# A nanobody against an HTH arsR-type domain-containing protein

A glutamate projects from a helix of the target, an HTH arsR-type domain-containing protein, into a cluster of tyrosine and asparagine side chains on a nanobody. Lysines, further acidic residues and some nonpolar surface make up much of the surrounding site. All structures and binding effects described here are predictions, and none has been measured.

Target sequence: MINDNLYEVKQMAALFDALGHYRRIIIYRALKRAGSKGVNVGALSEMTGIGETNLAHHLRMMKKGKIIRSNTVGRFTFLVLNEDELTSMLKAISA

Starting nanobody: QVQLQESGGGLVQAGGSLRLSCAASGSTFRIYYMGWYRQAPGKEREFVAAINRYGGTYYADSVKGRFTISRDNAKNTVYLQMNSLKPEDTAVYYCAVELFWEPDELYWGQGTQVTVSS

The two are predicted to dock like this:
């Protein structure tokens, strides 16, 4: 068996799982508007109206799909969109 | 069980160019991101550029427009073309990979020195 097919297919599925919830679409669009500097969790909670506990769950799902990342600057953590992930993955799955 | 071998470092004058290469071996089917970090003396290691399995790219603001990352999946090799080099680009450059399903875990090469003289 070619193991890279299984790893790759599971990662593709994880990206769709990451965006397969309406609240995560809201988060995605908020991060896109925030740009490359990103936003901290508190600001994202305010922007989306999603409480921080529920937000943590959604962010974990989005990290698993690699659609977002955390950048830590000193003691502060910022959430940033991996903007090329969606486009590159859609091209890959369509091939 | 991924091994990384960097090459292409050296001494170059400001305004010049260098091309770094990093070949991966071992369990290369597990590699999702390949990329580069750098560390100048007395400073923290910092992100430079990364490319995912499908060609999506990411750059630090300090290198955008000057550096280009590319990847040959058949050779399991990542390249960093560094143009318009400045003395502040002087650092040890480390190849790094992130695997499928293991977010926020990086595997490192040994590093290659880049020195940009005035």
């Amino acid at each position: 068996m070619i193991n890279d097919n299984l790893y790759e297919v599971k990662q593709m599925a994880a990206l769709f799982d990451a965006l397969g919830h309406y609240r995560r679409i809201i988060i995605y669009r908020a991060l896109k508007r925030a740009g490359s500097k990103g936003v901290n969790v508190g600001a994202l909670s305010e922007m989306t109206g999603i409480g921080e506990t529920n937000l943590a769950h959604h962010l974990r799902m989005m990290k698993k799909g690699k659609i977002i990342r955390s950048n830590t600057v000193g003691r502060f953590t910022f959430l940033v969109l991996n903007e090329d992930e969606l486009t590159s993955m859609l091209k890959a799955i369509s091939a | 069980q991924v091994q990384l071998q960097e090459s292409g470092g050296g001494l170059v004058q400001a305004g010049g160019s260098l091309r770094l290469s990093c070949a991966a071996s071992g369990s290369t089917f597990r590699i999702y991101y390949m990329g580069w970090y750098r560390q100048a003396p007395g400073k923290e290691r910092e992100f430079v550029a990364a490319i995912n399995r499908y060609g999506g790219t990411y750059y630090a603001d300090s290198v955008k427009g000057r550096f280009t990352i590319s990847r040959d999946n058949a050779k399991n090799t990542v390249y960093l073309q560094m143009n318009s080099l400045k003395p502040e680009d002087t650092a040890v450059y480390y190849c790094a990979v992130e695997l499928f399903w293991e977010p926020d875990e990086l595997y490192w090469g040994q590093g290659t020195q880049v020195t940009v003289s005035s």

Numbering is sequential along each chain and follows no antibody scheme. The glutamate is target Glu85, which accepts hydrogen bonds from binder Tyr32 and Tyr33 in the CDR1 loop and from Asn52 and Tyr58 in CDR2. Each mutant is made from and compared with the working design, meaning the best design so far.

## p.Asp104Glu

Binder Asp104, in CDR3, only grazes target Lys63. The prediction places p.Asp104Glu above the starting nanobody, and this mutant becomes the working design.

Glu104 lies against Lys63, forms a salt bridge with it, and hydrogen-bonds to the side chain and backbone of target Ser70. Since the charge is the same, the gain probably comes from the reach of an extra methylene group.

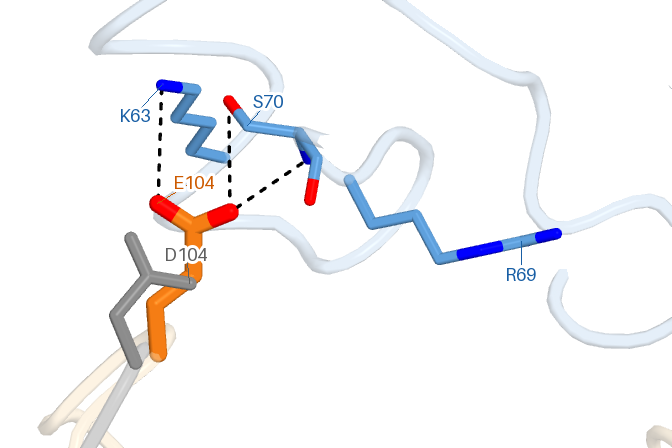
The p.Asp104Glu change, with the old side chain in gray, the new one in orange, and target Lys63, Arg69 and Ser70 in blue. Throughout, dashed lines are the polar contacts of just the one model drawn; only those that persist from model to model count as bonds in the text.

## p.Trp101Met

In the working design, CDR3 residue Trp101 rests on target Lys10, and its backbone hydrogen-bonds to target Gln11. With p.Trp101Met, predicted affinity rises, and the change is kept.

Met101 retains the backbone bond and fits against target Lys10, Gln11, Ala14 and Lys64. A flexible nonpolar chain may follow this surface better than a rigid indole. Contacts also shift elsewhere, with binder Pro103 reaching target Lys64 and binder Tyr54 bonding to target Glu8.

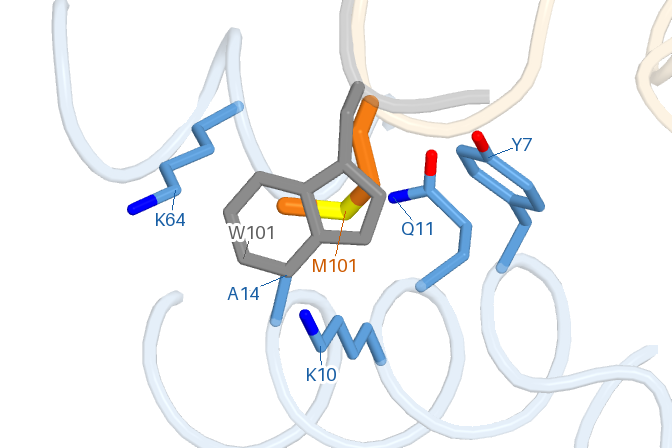
The p.Trp101Met change among target Lys10, Gln11, Ala14 and Lys64.

## p.Thr57Asp

Thr57, in CDR2, hydrogen-bonds through its backbone to target Asp84. The computed binding of p.Thr57Asp is about equal to that of the working design, which stays as it is.

The backbone bond disappears and Asp57 sits near the like charge of Asp84, while binder Tyr33 gains contact with target Lys66. These effects may offset each other, though the contacts do not settle the matter.

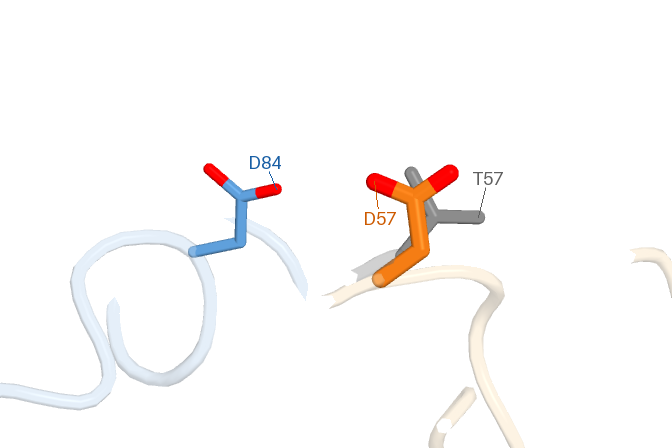
The p.Thr57Asp change beside target Asp84.

## p.Glu98Asn

Glu98, in CDR3, forms a salt bridge with target Lys66. For p.Glu98Asn, the prediction is much weaker binding, and glutamate is retained.

Asn98 still hydrogen-bonds to the lysine, but the nanobody shifts and its Tyr33 loses hold of target Glu85. The charge pair seems to help position the whole binder in a way the shorter, neutral amide cannot.

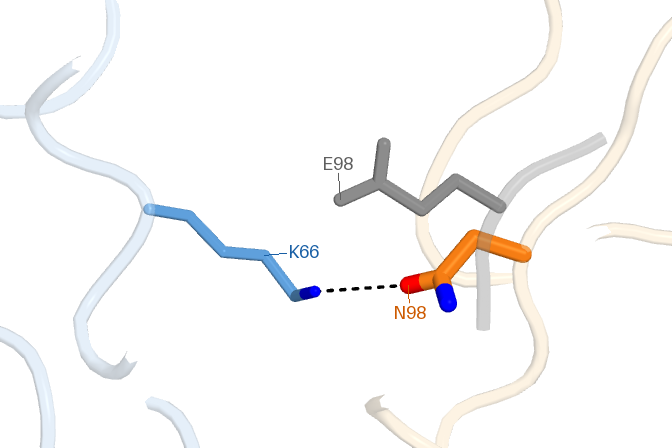
The p.Glu98Asn change beside target Lys66.

## p.Glu104Lys

Binder Glu104 pairs with target Lys63 and bonds to the backbone of target Ser70. Modelling puts p.Glu104Lys far below the working design, so the change is dropped.

Lys104 merely brushes Ser70, and binder Pro103 loses contact with target Lys63 and Lys64. Repulsion from these lysines is the likely cause. Taken with the aspartate result, this suggests that both negative charge and length matter here.

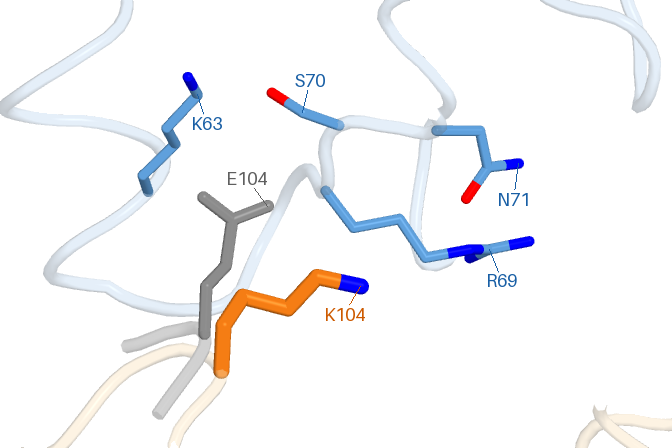
The p.Glu104Lys change near target Lys63, Arg69 and Ser70.

## p.Tyr32Phe

Tyr32, in CDR1, lies against target Lys66 and Glu85 and hydrogen-bonds to the latter. With p.Tyr32Phe, expected affinity falls, and tyrosine stays.

Phe32 touches the same residues but has no hydroxyl to offer the carboxylate. The missing hydrogen bond is the simplest explanation.

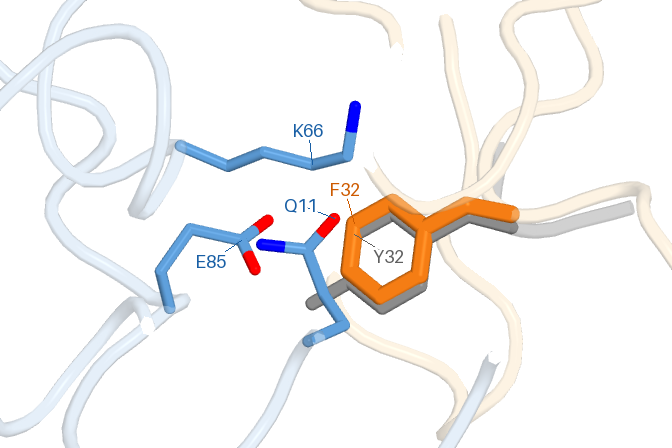
The p.Tyr32Phe change with target Gln11, Lys66 and Glu85.

## p.Phe100Arg

Phe100, in CDR3, covers target Tyr7, Glu8 and Gln11. The p.Phe100Arg mutant is predicted to bind less well than the working design and is set aside.

Arg100 meets the same residues without forming a salt bridge to Glu8, and other contacts are both gained and lost. This helix face probably suits an aromatic ring better than a flexible, strongly hydrated cation.

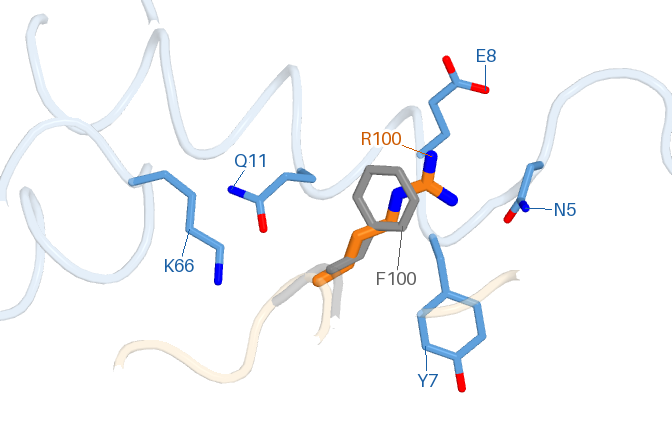
The p.Phe100Arg change against target Tyr7, Glu8 and Gln11.

## p.Phe29Gly

Phe29, in CDR1, leans on target Tyr7, and its backbone bonds to target Asn5. For p.Phe29Gly, the calculation indicates weaker binding, and the change is not kept.

Gly29 scarcely reaches Tyr7. The cost plausibly reflects lost aromatic packing, perhaps together with a looser loop.

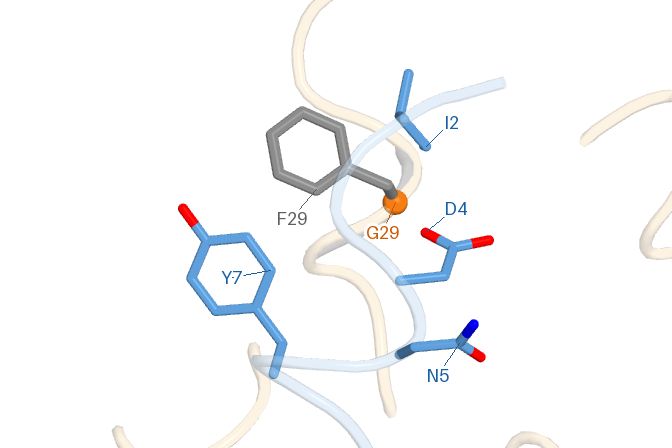
The p.Phe29Gly change near target Asn5 and Tyr7.

## p.Tyr58Asp

Tyr58, in CDR2, lies across target Asn82, Asp84 and Glu85, hydrogen-bonding to the backbone of both acidic residues and to the Glu85 side chain. The prediction ranks p.Tyr58Asp far below the working design, which stands.

The mutant cannot be placed reliably on the target, so its contacts are unknown. Aspartate presumably fails by removing both ring and donor while bringing negative charge to an acidic patch.

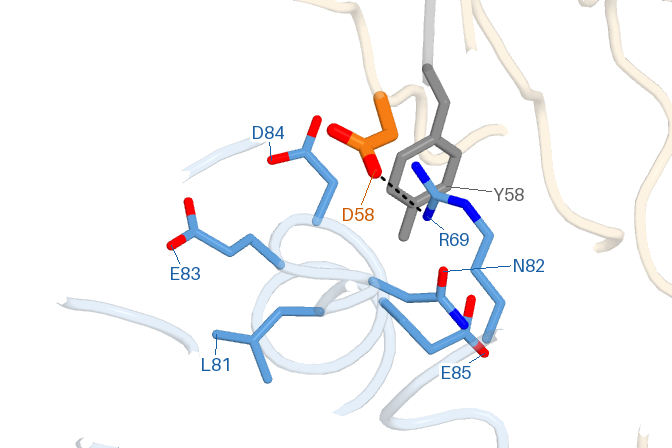
The p.Tyr58Asp change with target Asn82, Asp84 and Glu85.

## p.Gly56Asp

Gly56, in CDR2, makes only glancing contact with target Asp84 and Ser88. With p.Gly56Asp, predicted affinity falls steeply, and glycine remains.

Again, no trustworthy bound arrangement emerges. Crowding, strain in the loop and repulsion from Asp84 are all possible, and this mutant cannot distinguish them.

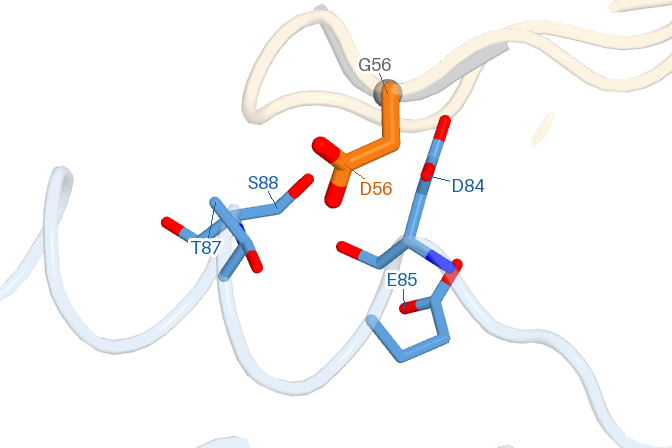
The p.Gly56Asp mutant laid onto the earlier design's pose, near target Asp84, Glu85, Thr87 and Ser88.

## p.Glu102Tyr

Glu102, in CDR3, is just within reach of target Lys66. Modelled binding of p.Glu102Tyr is poorer than that of the working design, and the change is discarded.

Tyr102 finds no lasting partner. Binder Phe29 and Arg30 leave target Tyr7, although Arg30 gains a salt bridge to target Glu8. The local contacts explain little, but the glutamate may supply longer-range attraction to the target's lysines.

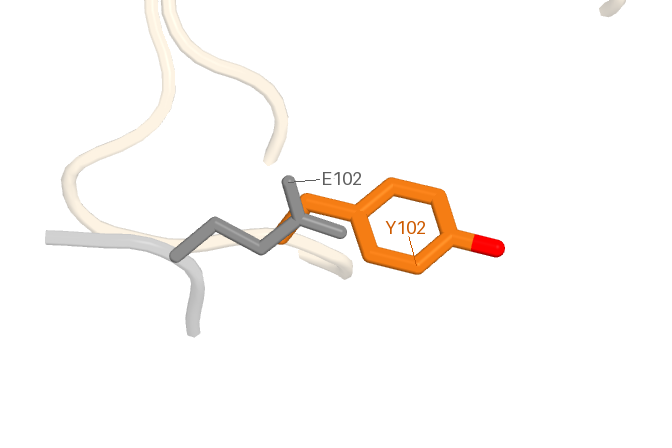
The p.Glu102Tyr change, with the old binder laid onto the new pose and no target residue close enough to draw.

## p.Tyr58Phe

Binder Tyr58 combines ring contact on target Asn82, Asp84 and Glu85 with hydrogen bonds to the last two. The calculation places p.Tyr58Phe below the working design, so tyrosine is retained.

Phe58 preserves the packing and loses the bonds. The penalty is smaller than with aspartate, consistent with the ring and the hydroxyl each contributing.

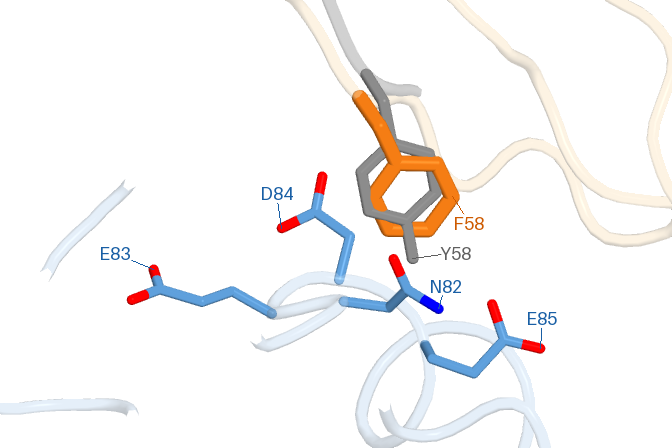
The p.Tyr58Phe change against target Asn82, Asp84 and Glu85.

## p.Thr57Glu

Binder Thr57 engages target Asp84 through its backbone. With p.Thr57Glu, expected affinity stays about where it was, and the working design keeps threonine.

Glu57 hardly meets Asp84, while binder Glu104 gains contact with target Arg69. As both acidic replacements are tolerated, the side chain at position 57 appears to matter little.

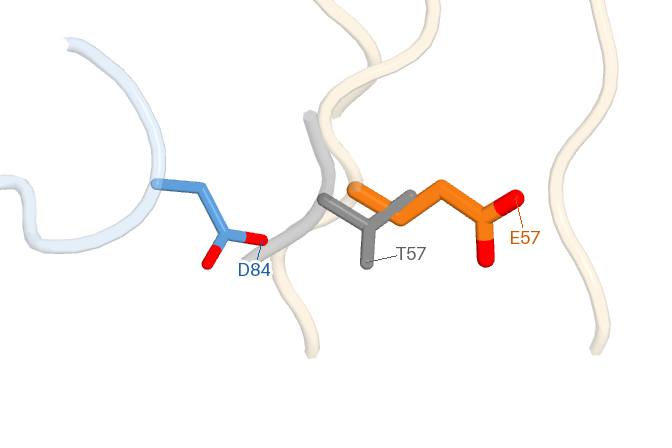
The p.Thr57Glu change beside target Asp84.

## p.Tyr54Gly

Tyr54, in CDR2, rests on target Glu8, Ser88 and Ala92 and hydrogen-bonds to Glu8. The p.Tyr54Gly mutant is computed to bind more weakly and is not carried forward.

Gly54 makes no persistent contact. Binder Asn52 also loses its bond to target Ser88, and binder Tyr58 its bond to the target's Asp84 backbone. The ring probably fills space between target helices and steadies the rest of its loop.

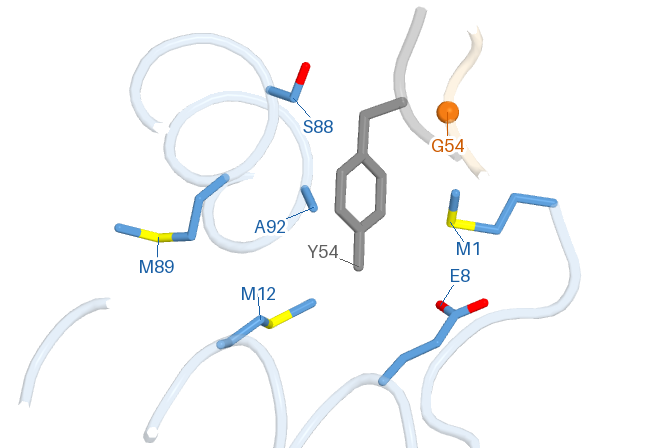
The p.Tyr54Gly change with target Glu8, Met12, Ser88, Met89 and Ala92.

## p.Tyr54Trp

Binder Tyr54 again starts against target Glu8, Ser88 and Ala92, with its hydroxyl bonded to Glu8. For p.Tyr54Trp, the prediction is stronger binding, and this mutant becomes the working design.

Trp54 gives up the hydrogen bond but keeps the packing and extends it to target Met12 and Met89. Binder Arg53 also gains a salt bridge to Glu8. The order of glycine, tyrosine and tryptophan suggests that covering more of this nonpolar patch is favorable.

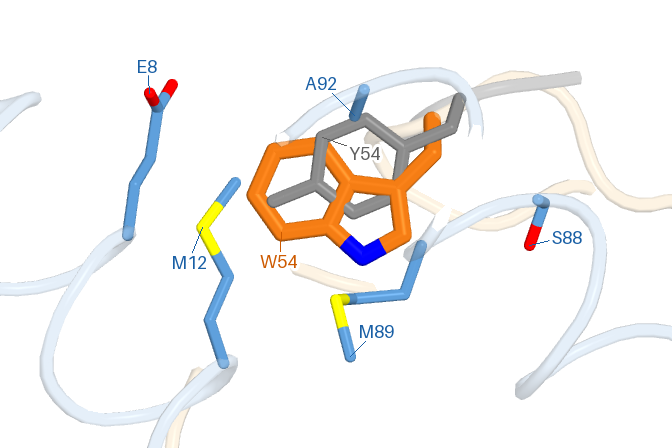
The p.Tyr54Trp change with target Glu8, Met12, Ser88, Met89 and Ala92.

## p.Gly56Val

Binder Gly56 still only skims target Asp84 and Ser88. Modelling sets p.Gly56Val far below the working design, and the change is rejected.

Val56 presses on Asp84, while binder Thr57 and Tyr58 lose their hydrogen bonds to that residue and Tyr58 its packing there too. The branched side chain appears to wedge the loop away from the target.

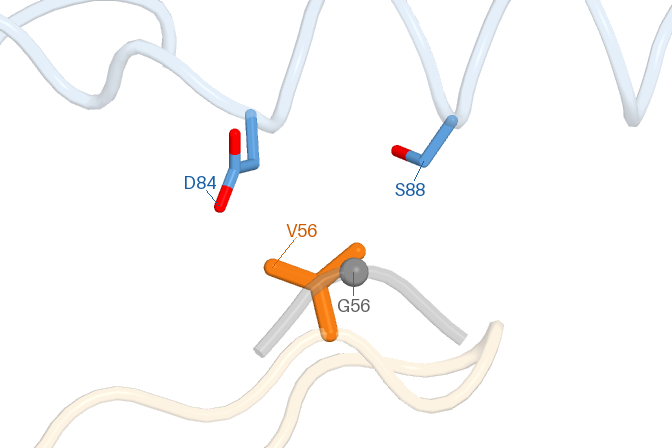
The p.Gly56Val change near target Asp84 and Ser88.

## p.Gly56Tyr

Here an aromatic residue replaces binder Gly56, with its faint contact on target Asp84 and Ser88. With p.Gly56Tyr, computed affinity drops sharply, and glycine is kept.

Tyr56 touches target Asp84, Thr87 and Ser88 and hydrogen-bonds to target Lys91. However, binder Trp54 parts from Ser88, and binder Thr57 loses its bond to Asp84. Acidic, branched and aromatic replacements all fare badly, which suggests a need for glycine's small size or backbone freedom.

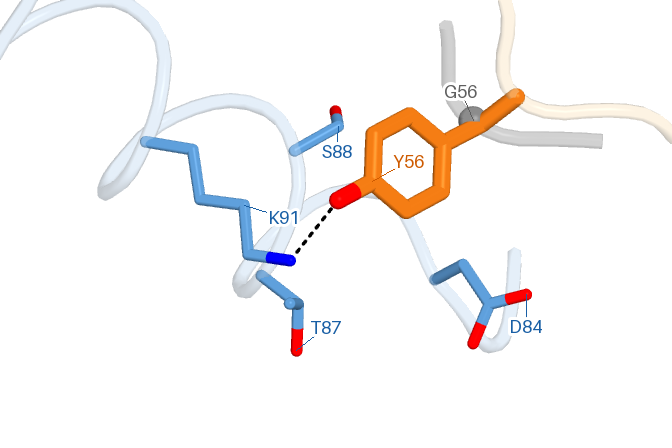
The p.Gly56Tyr change among target Asp84, Thr87, Ser88 and Lys91.

## The resulting design

The best design overall carries p.Tyr54Trp, p.Trp101Met and p.Asp104Glu. It is predicted to bind far better than the starting nanobody, and its interface is modelled with confidence.

Final nanobody: QVQLQESGGGLVQAGGSLRLSCAASGSTFRIYYMGWYRQAPGKEREFVAAINRWGGTYYADSVKGRFTISRDNAKNTVYLQMNSLKPEDTAVYYCAVELFMEPEELYWGQGTQVTVSS

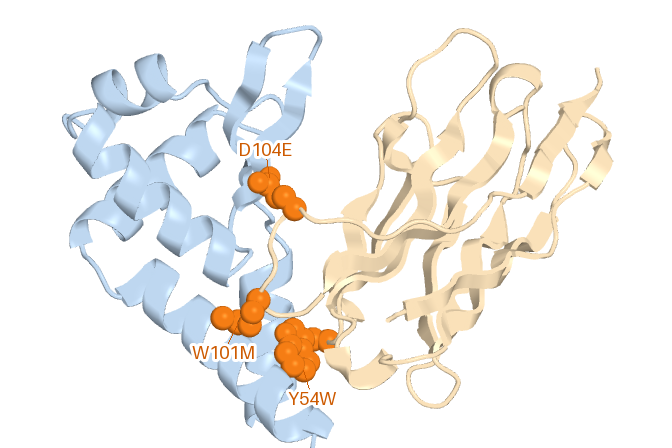
The whole final complex, with the target in pale blue, the binder in pale orange and the side chains that differ from the start as orange spheres.

## What this target wants from a binder

Around target Glu85, the predictions favor tyrosine at binder positions 32 and 58, where a ring and a hydrogen-bond donor work together. Opposite target Lys66 and Lys63, they favor binder Glu98 and Glu104, negatively charged and long enough to form salt bridges.

Elsewhere the preference is for well-fitted packing. Binder Trp54 reaches target Met12 and Met89, flexible Met101 lies beside target Ala14, and Phe29 and Phe100 rest on target Tyr7. Binder Gly56 and Glu102 are best retained despite their scant contacts, whereas position 57 tolerates either acidic residue.

The predictions argue most strongly against adding a side chain at binder position 56, placing aspartate at 58, removing the charge at 98 or reversing it at 104. They also disfavor stripping the hydroxyls from positions 32 and 58, or the rings from 29, 54 and 100.